Biochemist: The target is a PilZ domain-containing protein from Pseudomonadota, possibly just one domain of it. Its sequence is MVEKRAHQRVHPATGSEVSNVMTEKNIGRVVDISQNGFLLSSRESVKPGMILQLSLRLKELAPKTIELGAECIWSDHQDSGLTFAGFQIIDIGKIDEQLLTTVVQQLAVD

The starting binder, an antibody Fv, is VH: EVQLVESGGGLVQPGGSLRLSCAASGFDRSNSYSHWVRQAPGKGLEWVAATDLFTGDTTYADSVKGRFTISADTSKNTAYLQMNSLRAEDTAVYYCARSDVRYRFSLAYWGQGTLVTVSS VL: DIQMTQSPSSLSASVGDRVTITCRASQSSRFGLAWYQQKPGKAPKLLIYSGDSLASGVPSRFSGSRSGTDFTLTISSLQPEDFATYYCQQFRRQKTFGQGTKVEIK

In silico complex, binder last:
């Protein structure tokens, strides 16, 4: 029997932005996203254990943004200077959760 | 229990410099941003600066940009505010505060403040 | 920059009264608004975050609401320990506070 309880990961259009809400600094782009997390590509130093308040700007939702709190669970620094970082969503408001659900459903296959 | 203790306040002449410290204890990982807020005698609250404790990124109120520098030493659980080119209008009680991602868009924890007096 | 216009600047009330304090933001912001209580000689204390969410340990007589750029703090039945100055704060860029509302004993 195949277990299907994991949240489906979808790939937003290129050109997404992830910003630190407190500093308004753009820290990278969303590579993929699900109901409970996302993958960041960044040129910033992003390390496991970082907990950030983030604003996600996805082209599918423009001009709206998704505001959330997330923790970096793992990161992988490439020789090119690019860092990939996996984030778990640890806090999200009701409106932002609805926006996230909308974009995940909209981009999902099937 | 989270505690924040400010120090380094005092009397300084206009044009002078002062460095404030904020020692934190009881910090957990949900406390990712340190702030300074000031309150002039008999006046309201004014946000001054913030730093992301994980990235070191900073932001400043327009009134202090270029004169003040916020920083942190996470190994000592201490945030700092370096204040240069001080003016009489910088006279205030300076509070250290921390935001918490679980209390979105708020200053969840506060110290008791340290007084800075800029007077000739 | 988002300016916060807080009203009234002061009010007098009796124990048991319903008290309403208003902040108006000069521009719309998704970041919500925080409310703080400050007693003389003490640091501010967080009451409400994100416009309407009650911080841990804050009595349920405190509530926050939002209509567009108008934010309201309500104390449903004022208690002796509620006589204080109240501030709102917005978190876009300059993280600006309102000027404060002093709630005094009538």
């Amino acid at each position: 029997m195949v277990e299907k309880r994991a949240h489906q990961r979808v790939h937003p259009a290129t050109g997404s932005e992830v910003s630190n809400v407190m500093t308004e600094k753009n820290i990278g782009r969303v590579v993929d996203i699900s109901q409970n997390g996302f993958l960041l590509s960044s040129r910033e130093s992003v390390k496991p254990g970082m907990i950030l308040q983030l604003s996600l700007r996805l082209k599918e939702l423009a001009p709206k943004t998704i505001e959330l709190g997330a923790e970096c669970i793992w990161s992988d620094h490439q020789d090119s200077g690019l860092t990939f970082a996996g984030f778990q969503i640890i806090d999200i408001g009701k409106i932002d959760e609805q926006l996230l659900t909308t974009v995940v459903q909209q981009l999902a296959v099937d | 229990e989270v505690q924040l203790v400010e120090s380094g306040g005092g009397l300084v002449q206009p044009g002078g410099s002062l460095r404030l410290s904020c020692a934190a204890s009881g910090f957990d990982r949900s406390n990712s941003y340190s702030h300074w807020v000031r309150q002039a005698p008999g006046k309201g609250l004014e946000w001054v600066a913030a730093t992301d404790l994980f990235t070191g990124d900073t932001t400043y109120a327009d009134s202090v940009k270029g004169r003040f520098t916020i920083s942190a030493d996470t190994s000592k659980n201490t945030a700092y505010l370096q204040m240069n080119s001080l003016r009489a209008e910088d006279t205030a009680v300076y509070y250290c505060a921390r935001s918490d991602v679980r209390y979105r868009f708020s200053l969840a924890y506060w110290g008791q403040g340290t007084l800075v007096t800029v007077s000739s | 920059d988002i300016q916060m216009t807080q009203s009234p600047s002061s009010l007098s009330a009796s124990v048991g009264d319903r008290v309403t304090i208003t902040c108006r933001a000069s521009q719309s912001s998704r970041f919500g608004l925080a409310w703080y209580q400050q007693k003389p000689g003490k640091a501010p204390k967080l009451l409400i975050y994100s416009g309407d969410s009650l911080a841990s340990g804050v009595p349920s007589r405190f509530s926050g609401s939002r209509s567009g750029t108008d934010f309201t703090l309500t104390i449903s039945s004022l208690q002796p320990e509620d006589f204080a100055t109240y501030y709102c704060q917005q978190f876009r860029r300059q993280k600006t506070f309102g000027q404060g509302t002093k709630v005094e004993i009538k």

Which site are we looking at?

Structural biologist: A surface of strands, including Asn20, Gly49 to Gln53, Glu67 to Glu71, Ile90 and Asp91, and loops, including Val21 to Glu24 and Thr65. Target residues have no prefix; H: and L: mark the antibody's heavy and light chains, each numbered sequentially. Every structure and change in binding here is computed, not measured. The starting design is our baseline, and the model cannot place it reliably on the target.

Biochemist: What comes of H:Arg29 to Asn, H:Arg104 to Ile and H:Phe105 to Asp?

Structural biologist: A predicted loss. These substitutions make CDR-H1 and CDR-H3 less positive, but neither design docks convincingly, so no contacts explain it.

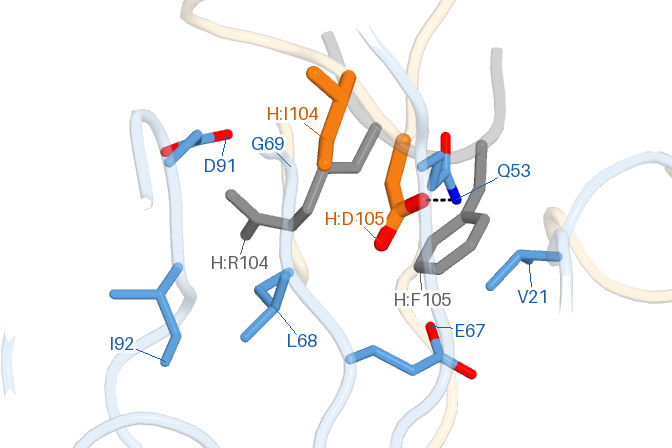
H:Arg104 to Ile and H:Phe105 to Asp near Val21, Gln53, Glu67 and Asp91, with old side chains gray, new ones orange and target residues blue. Dashes in these pictures mark polar contacts in a single prediction; the text counts only contacts that most of the models share.

Biochemist: And H:Arg104 to Pro, H:Phe105 to Tyr and L:Arg30 to Lys?

Structural biologist: That is predicted to bind worse. Proline restricts the backbone while the other changes are conservative, but the placement remains uncertain.

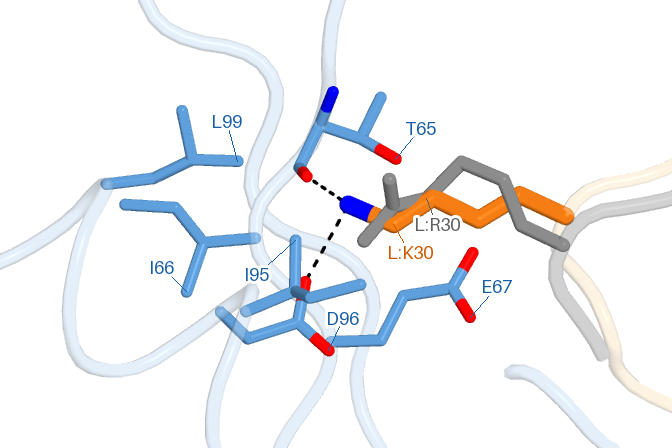
L:Arg30 to Lys, with Thr65, Glu67 and Asp96.

Biochemist: What about H:Tyr33 to Phe with L:Arg92 to Ser?

Structural biologist: It comes out behind in the prediction. A hydroxyl leaves CDR-H1 and a charge leaves CDR-L3, with no dependable interface to inspect.

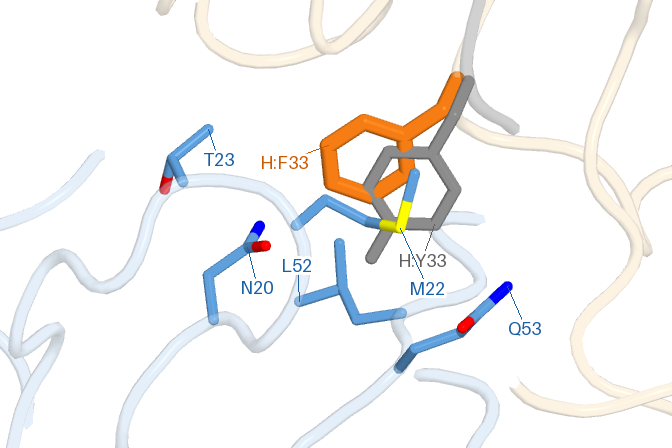
H:Tyr33 to Phe, beside Asn20, Met22 and Gln53.

Biochemist: Suppose H:Tyr33 and H:Asp52 both go to Asn?

Structural biologist: The design is less likely to bind, by the model. Small neutral amides replace a ring and an acid without settling the pose.

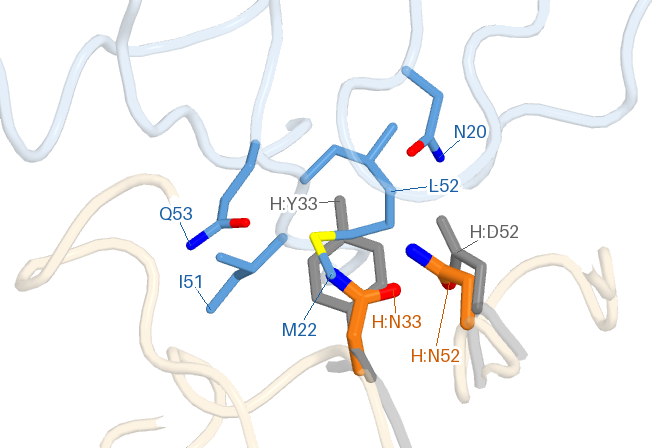
H:Tyr33 to Asn and H:Asp52 to Asn, with Asn20, Met22 and Ile51.

Biochemist: How about H:Tyr33 to Leu and H:Val101 to Tyr?

Structural biologist: They are predicted to weaken binding. Aromatic bulk moves from CDR-H1 to CDR-H3, and the complex stays ill defined.

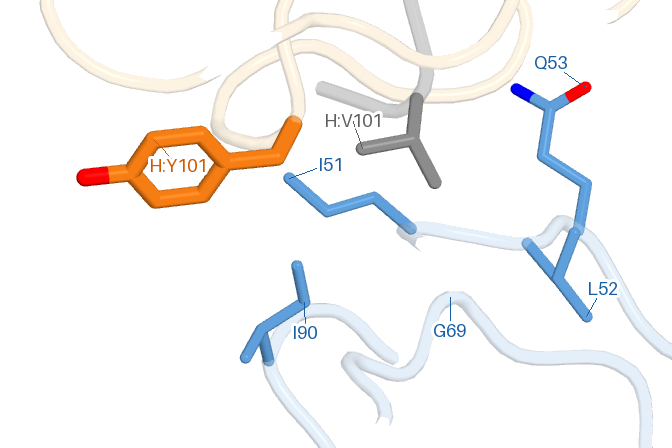
H:Val101 to Tyr, near Ile51, Gln53 and Ile90.

Biochemist: H:Asp57 to Glu, together with L:Arg93 to Gln?

Structural biologist: This round is a predicted loss. The acid lengthens and a positive charge disappears, but there are no trustworthy contacts to interpret.

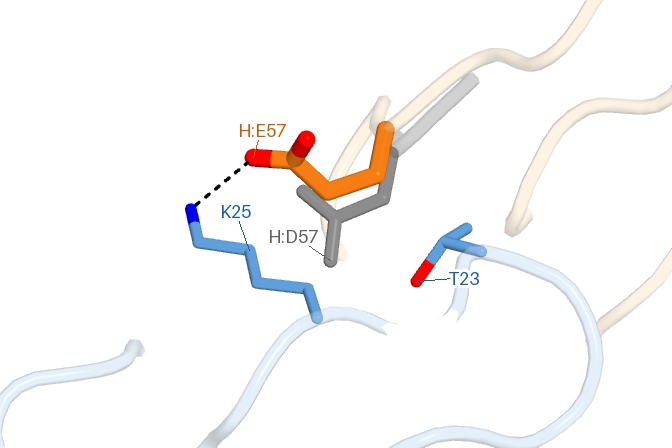
H:Asp57 to Glu, with Thr23 and Lys25.

Biochemist: What do H:Phe54 to Asn, H:Thr59 to Ile and L:Lys95 to His do?

Structural biologist: Predicted binding is about unchanged, although a pose emerges. H:Asn54 rests against Met50 and L:His95 against Met22, which H:Ile59 only grazes. Those contacts bring no clear advantage, so we keep the starting design.

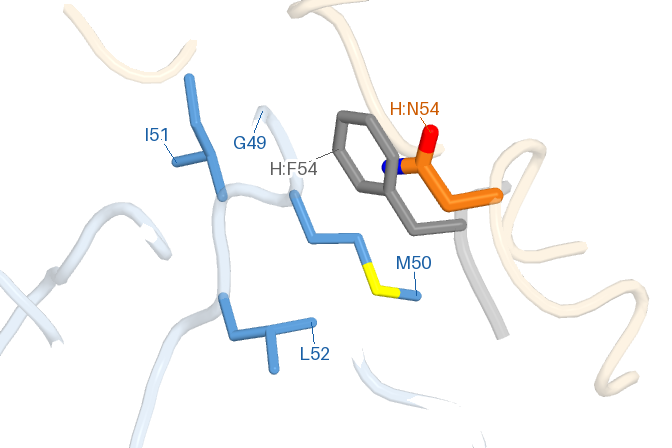
H:Phe54 to Asn, alongside Gly49, Met50 and Ile51.

Biochemist: Then H:Asp57 to Gln, H:Val101 to His and L:Arg30 to Ser?

Structural biologist: The combination is predicted to bind worse. It has no reliable pose, so I cannot apportion the loss.

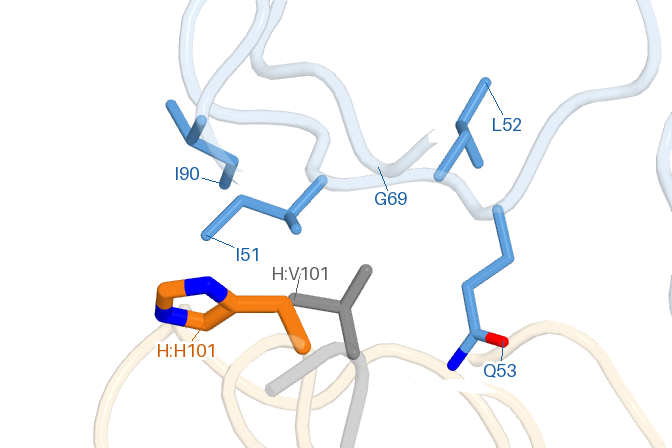
H:Val101 to His, with Ile51, Gln53 and Ile90.

Biochemist: And H:Ser30 to Arg with H:Asp100 to Tyr?

Structural biologist: That pair falls behind in the prediction. Both substitutions add bulk and make the binder more positive, yet its position stays unresolved.

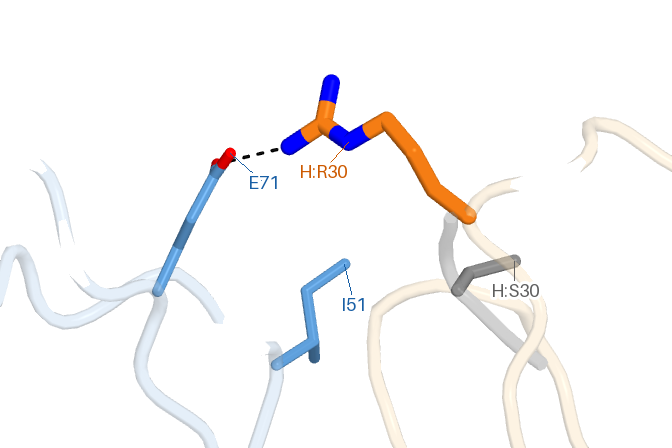
H:Ser30 to Arg, near Ile51 and Glu71.

Biochemist: What happens with H:Tyr33 to Gln, H:Phe54 to Tyr and H:Arg104 to Gln?

Structural biologist: A large predicted gain, giving a new baseline with a well-defined pose. H:Gln33 lies against Met22, and H:Tyr54 covers Met50 and Ile51, a nonpolar patch suited to a ring. In CDR-H3, H:Gln104 hydrogen-bonds to Gln53 and Asp91 and packs against Gln53 and Leu68. An amide can both donate and accept hydrogen bonds, whereas arginine's side chain only donates, which may matter here. The substitutions arrive together, so they share the credit.

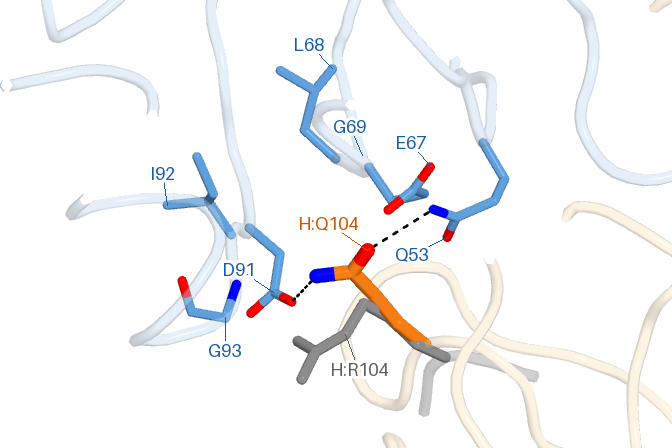
H:Arg104 to Gln, among Gln53, Leu68 and Asp91.

Biochemist: From there, H:Tyr54 to Ile, H:Thr58 to Val and H:Val101 to His?

Structural biologist: They are predicted to weaken binding greatly, and the model can no longer place the antibody. In the baseline, H:Tyr54 covers Met50 and Ile51, H:Val101 nestles against Ile51, Gln53 and Ile90, and H:Thr58 makes no lasting contact. A larger, more polar histidine may fit poorly beside those isoleucines, but losing the tyrosine could also matter.

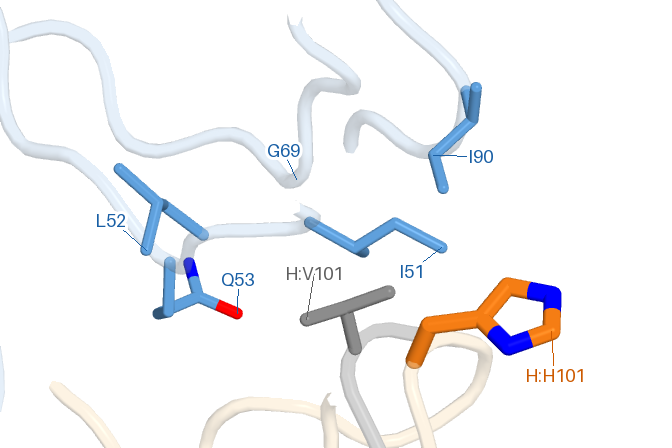
H:Val101 to His, laid onto the earlier design's pose, with Ile51, Gln53 and Ile90.

Biochemist: What about H:Ser30 to Tyr and L:Arg30 to Ser?

Structural biologist: This comes out far ahead in the prediction and becomes the baseline. H:Ser30 only brushes Ile51, whereas the tyrosine packs against Ile51 and Ile90. In CDR-L1, the arginine skims Thr65 and Glu67, while the short serine hydrogen-bonds to both. These gains apparently outweigh what goes: hydrogen bonds from H:Arg29 to the Gly49 backbone and from H:Asp52 to Asn20, and H:Val101's packing with Gln53. L:Ser30 also features in an earlier losing combination, so its value may depend on its company.

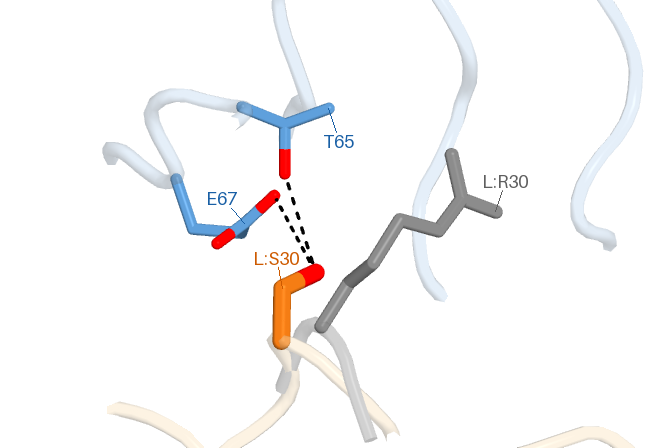
L:Arg30 to Ser, beside Thr65 and Glu67.

Biochemist: How do H:Tyr54 to Ile, H:Gln104 to Ser and L:Lys95 to Tyr fare?

Structural biologist: The variant is less likely to bind, by the model. H:Ile54 keeps Met50 but loses Ile51. H:Ser104 holds Asp91 but gives up glutamine's packing and hydrogen bonds with Gln53 and Leu68, probably for lack of reach. L:Tyr95 barely meets Met22 and Gln53, where the lysine hydrogen-bonds to the Met22 backbone. The pose also shifts, bringing H:Phe105 onto Leu52 and Gln53 while contacts with Met22, Thr23 and Gly69 drop away, so no single cause stands out.

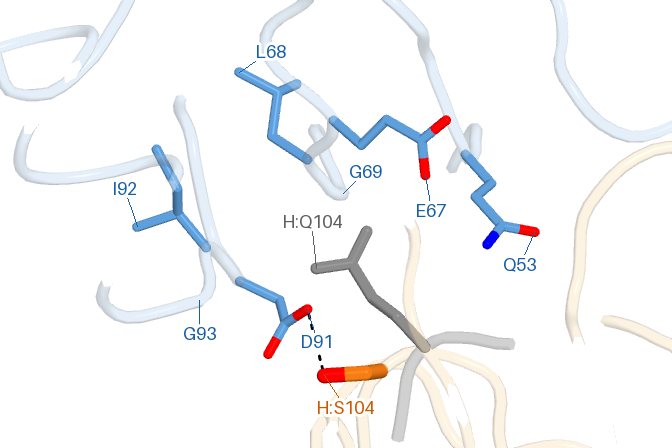
H:Gln104 to Ser, with Gln53, Leu68 and Asp91.

Biochemist: And H:Arg29 to Tyr with H:Tyr30 to Phe?

Structural biologist: A large predicted loss. Packing on Ile51 and Ile90 survives, but H:Tyr29 cannot reproduce arginine's salt bridge with Glu71. Elsewhere, L:Ser30 loses its hydrogen bond to Glu67 and L:Phe31 leaves Val21, while H:Gln104 gains a bond to the Asp91 backbone. I suspect the missing charge pair, though the hydroxyl at H:30 disappears too.

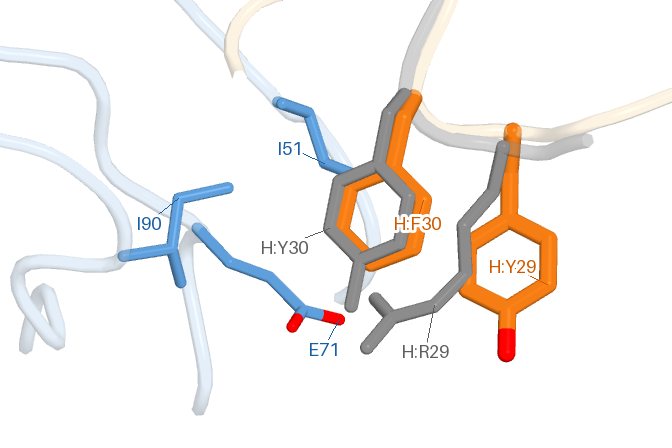
H:Arg29 to Tyr and H:Tyr30 to Phe, near Ile51, Glu71 and Ile90.

Biochemist: What of H:Tyr54 to Ile paired with L:Arg92 to Ser?

Structural biologist: It is predicted to bind much worse. H:Ile54 still touches Met50 and Ile51, but L:Ser92 hardly reaches Glu24, with which the arginine forms a salt bridge. H:Ala50 also loses Met22, and new contacts from L:Arg93 to Glu24 and H:Gln104 to the Gly69 backbone do not compensate. The salt bridge is a plausible cause, although every variant carrying H:Ile54 also loses in the prediction.

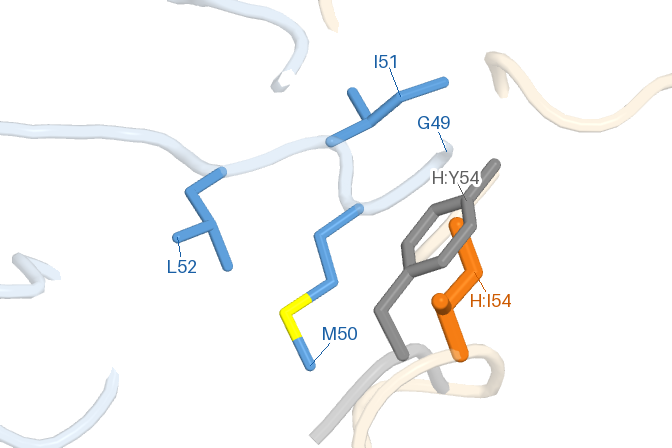
H:Tyr54 to Ile, with Gly49, Met50 and Ile51.

Biochemist: Suppose we take H:Ser32 to Pro, H:Tyr103 to Lys and L:Ser53 to Asp?

Structural biologist: The prediction is essentially level, and the baseline stays. Serine or proline at H:32 only grazes Ile51, and the other positions make no persistent target contact before or after. That probably explains why such different chemistry is tolerated.

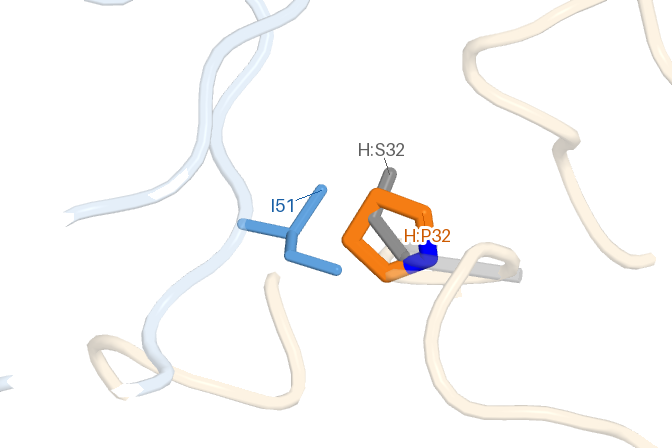
H:Ser32 to Pro, next to Ile51.

Biochemist: What about H:Arg29 to Val, H:Tyr30 to Val and L:Phe31 to His?

Structural biologist: That comes out far behind in the prediction, with no dependable pose. Valine cannot pair with Glu71 as H:Arg29 does, and offers Ile51 and Ile90 less surface than H:Tyr30. Histidine is more polar than L:Phe31, which sits against Val21, Glu24 and Glu67. Any of these could contribute.

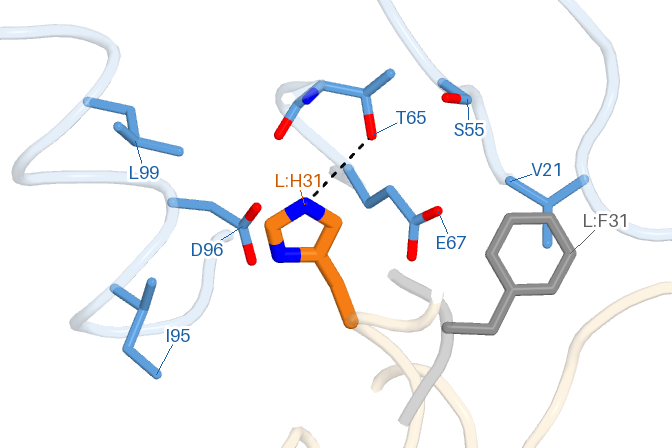
L:Phe31 to His, with Val21, Thr65 and Glu67.

Biochemist: So which design is best overall?

Structural biologist: The one carrying H:Ser30 to Tyr, H:Tyr33 to Gln, H:Phe54 to Tyr, H:Arg104 to Gln and L:Arg30 to Ser. It is predicted to bind far better than the start, with a confidently modelled interface. Its sequence is VH: EVQLVESGGGLVQPGGSLRLSCAASGFDRYNSQSHWVRQAPGKGLEWVAATDLYTGDTTYADSVKGRFTISADTSKNTAYLQMNSLRAEDTAVYYCARSDVRYQFSLAYWGQGTLVTVSS VL: DIQMTQSPSSLSASVGDRVTITCRASQSSSFGLAWYQQKPGKAPKLLIYSGDSLASGVPSRFSGSRSGTDFTLTISSLQPEDFATYYCQQFRRQKTFGQGTKVEIK

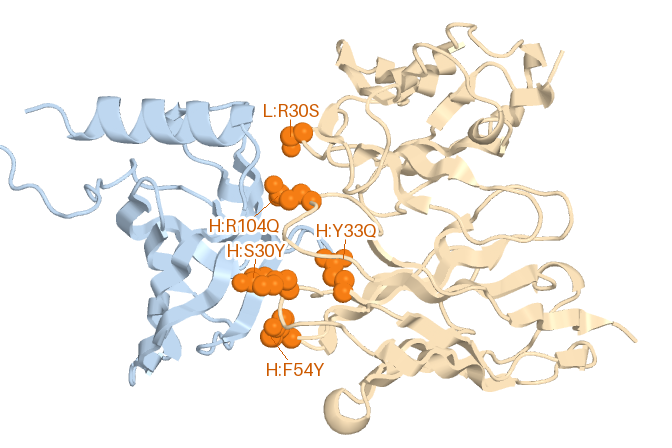
The whole final complex, with the target pale blue, the binder pale orange and side chains that differ from the start as orange spheres.

Biochemist: What does this target want from a binder?

Structural biologist: The predictions favor nonpolar packing combined with well-placed polar partners. Tyrosines at H:30 and H:54 and a compact valine at H:101 cover Met50, Ile51 and Ile90. Met22 is surrounded by H:Gln33, H:Ala50, H:Asp52 and H:Thr59, with L:Lys95 bonding to its backbone, while phenylalanines at H:105 and L:31 lie against Val21 and Glu67. The favored polar partners are glutamine at H:104 for Gln53, Asp91 and the Leu68 backbone, serine at L:30 for Thr65 and Glu67, and arginines at H:29 and L:92 for Glu71 and Glu24.

The predictions argue against removing those arginines, replacing the tyrosines with branched aliphatic residues, shortening H:Gln104 or putting histidine at H:101 or L:31. Since substitutions always come in groups, each preference is an inference rather than an isolated effect.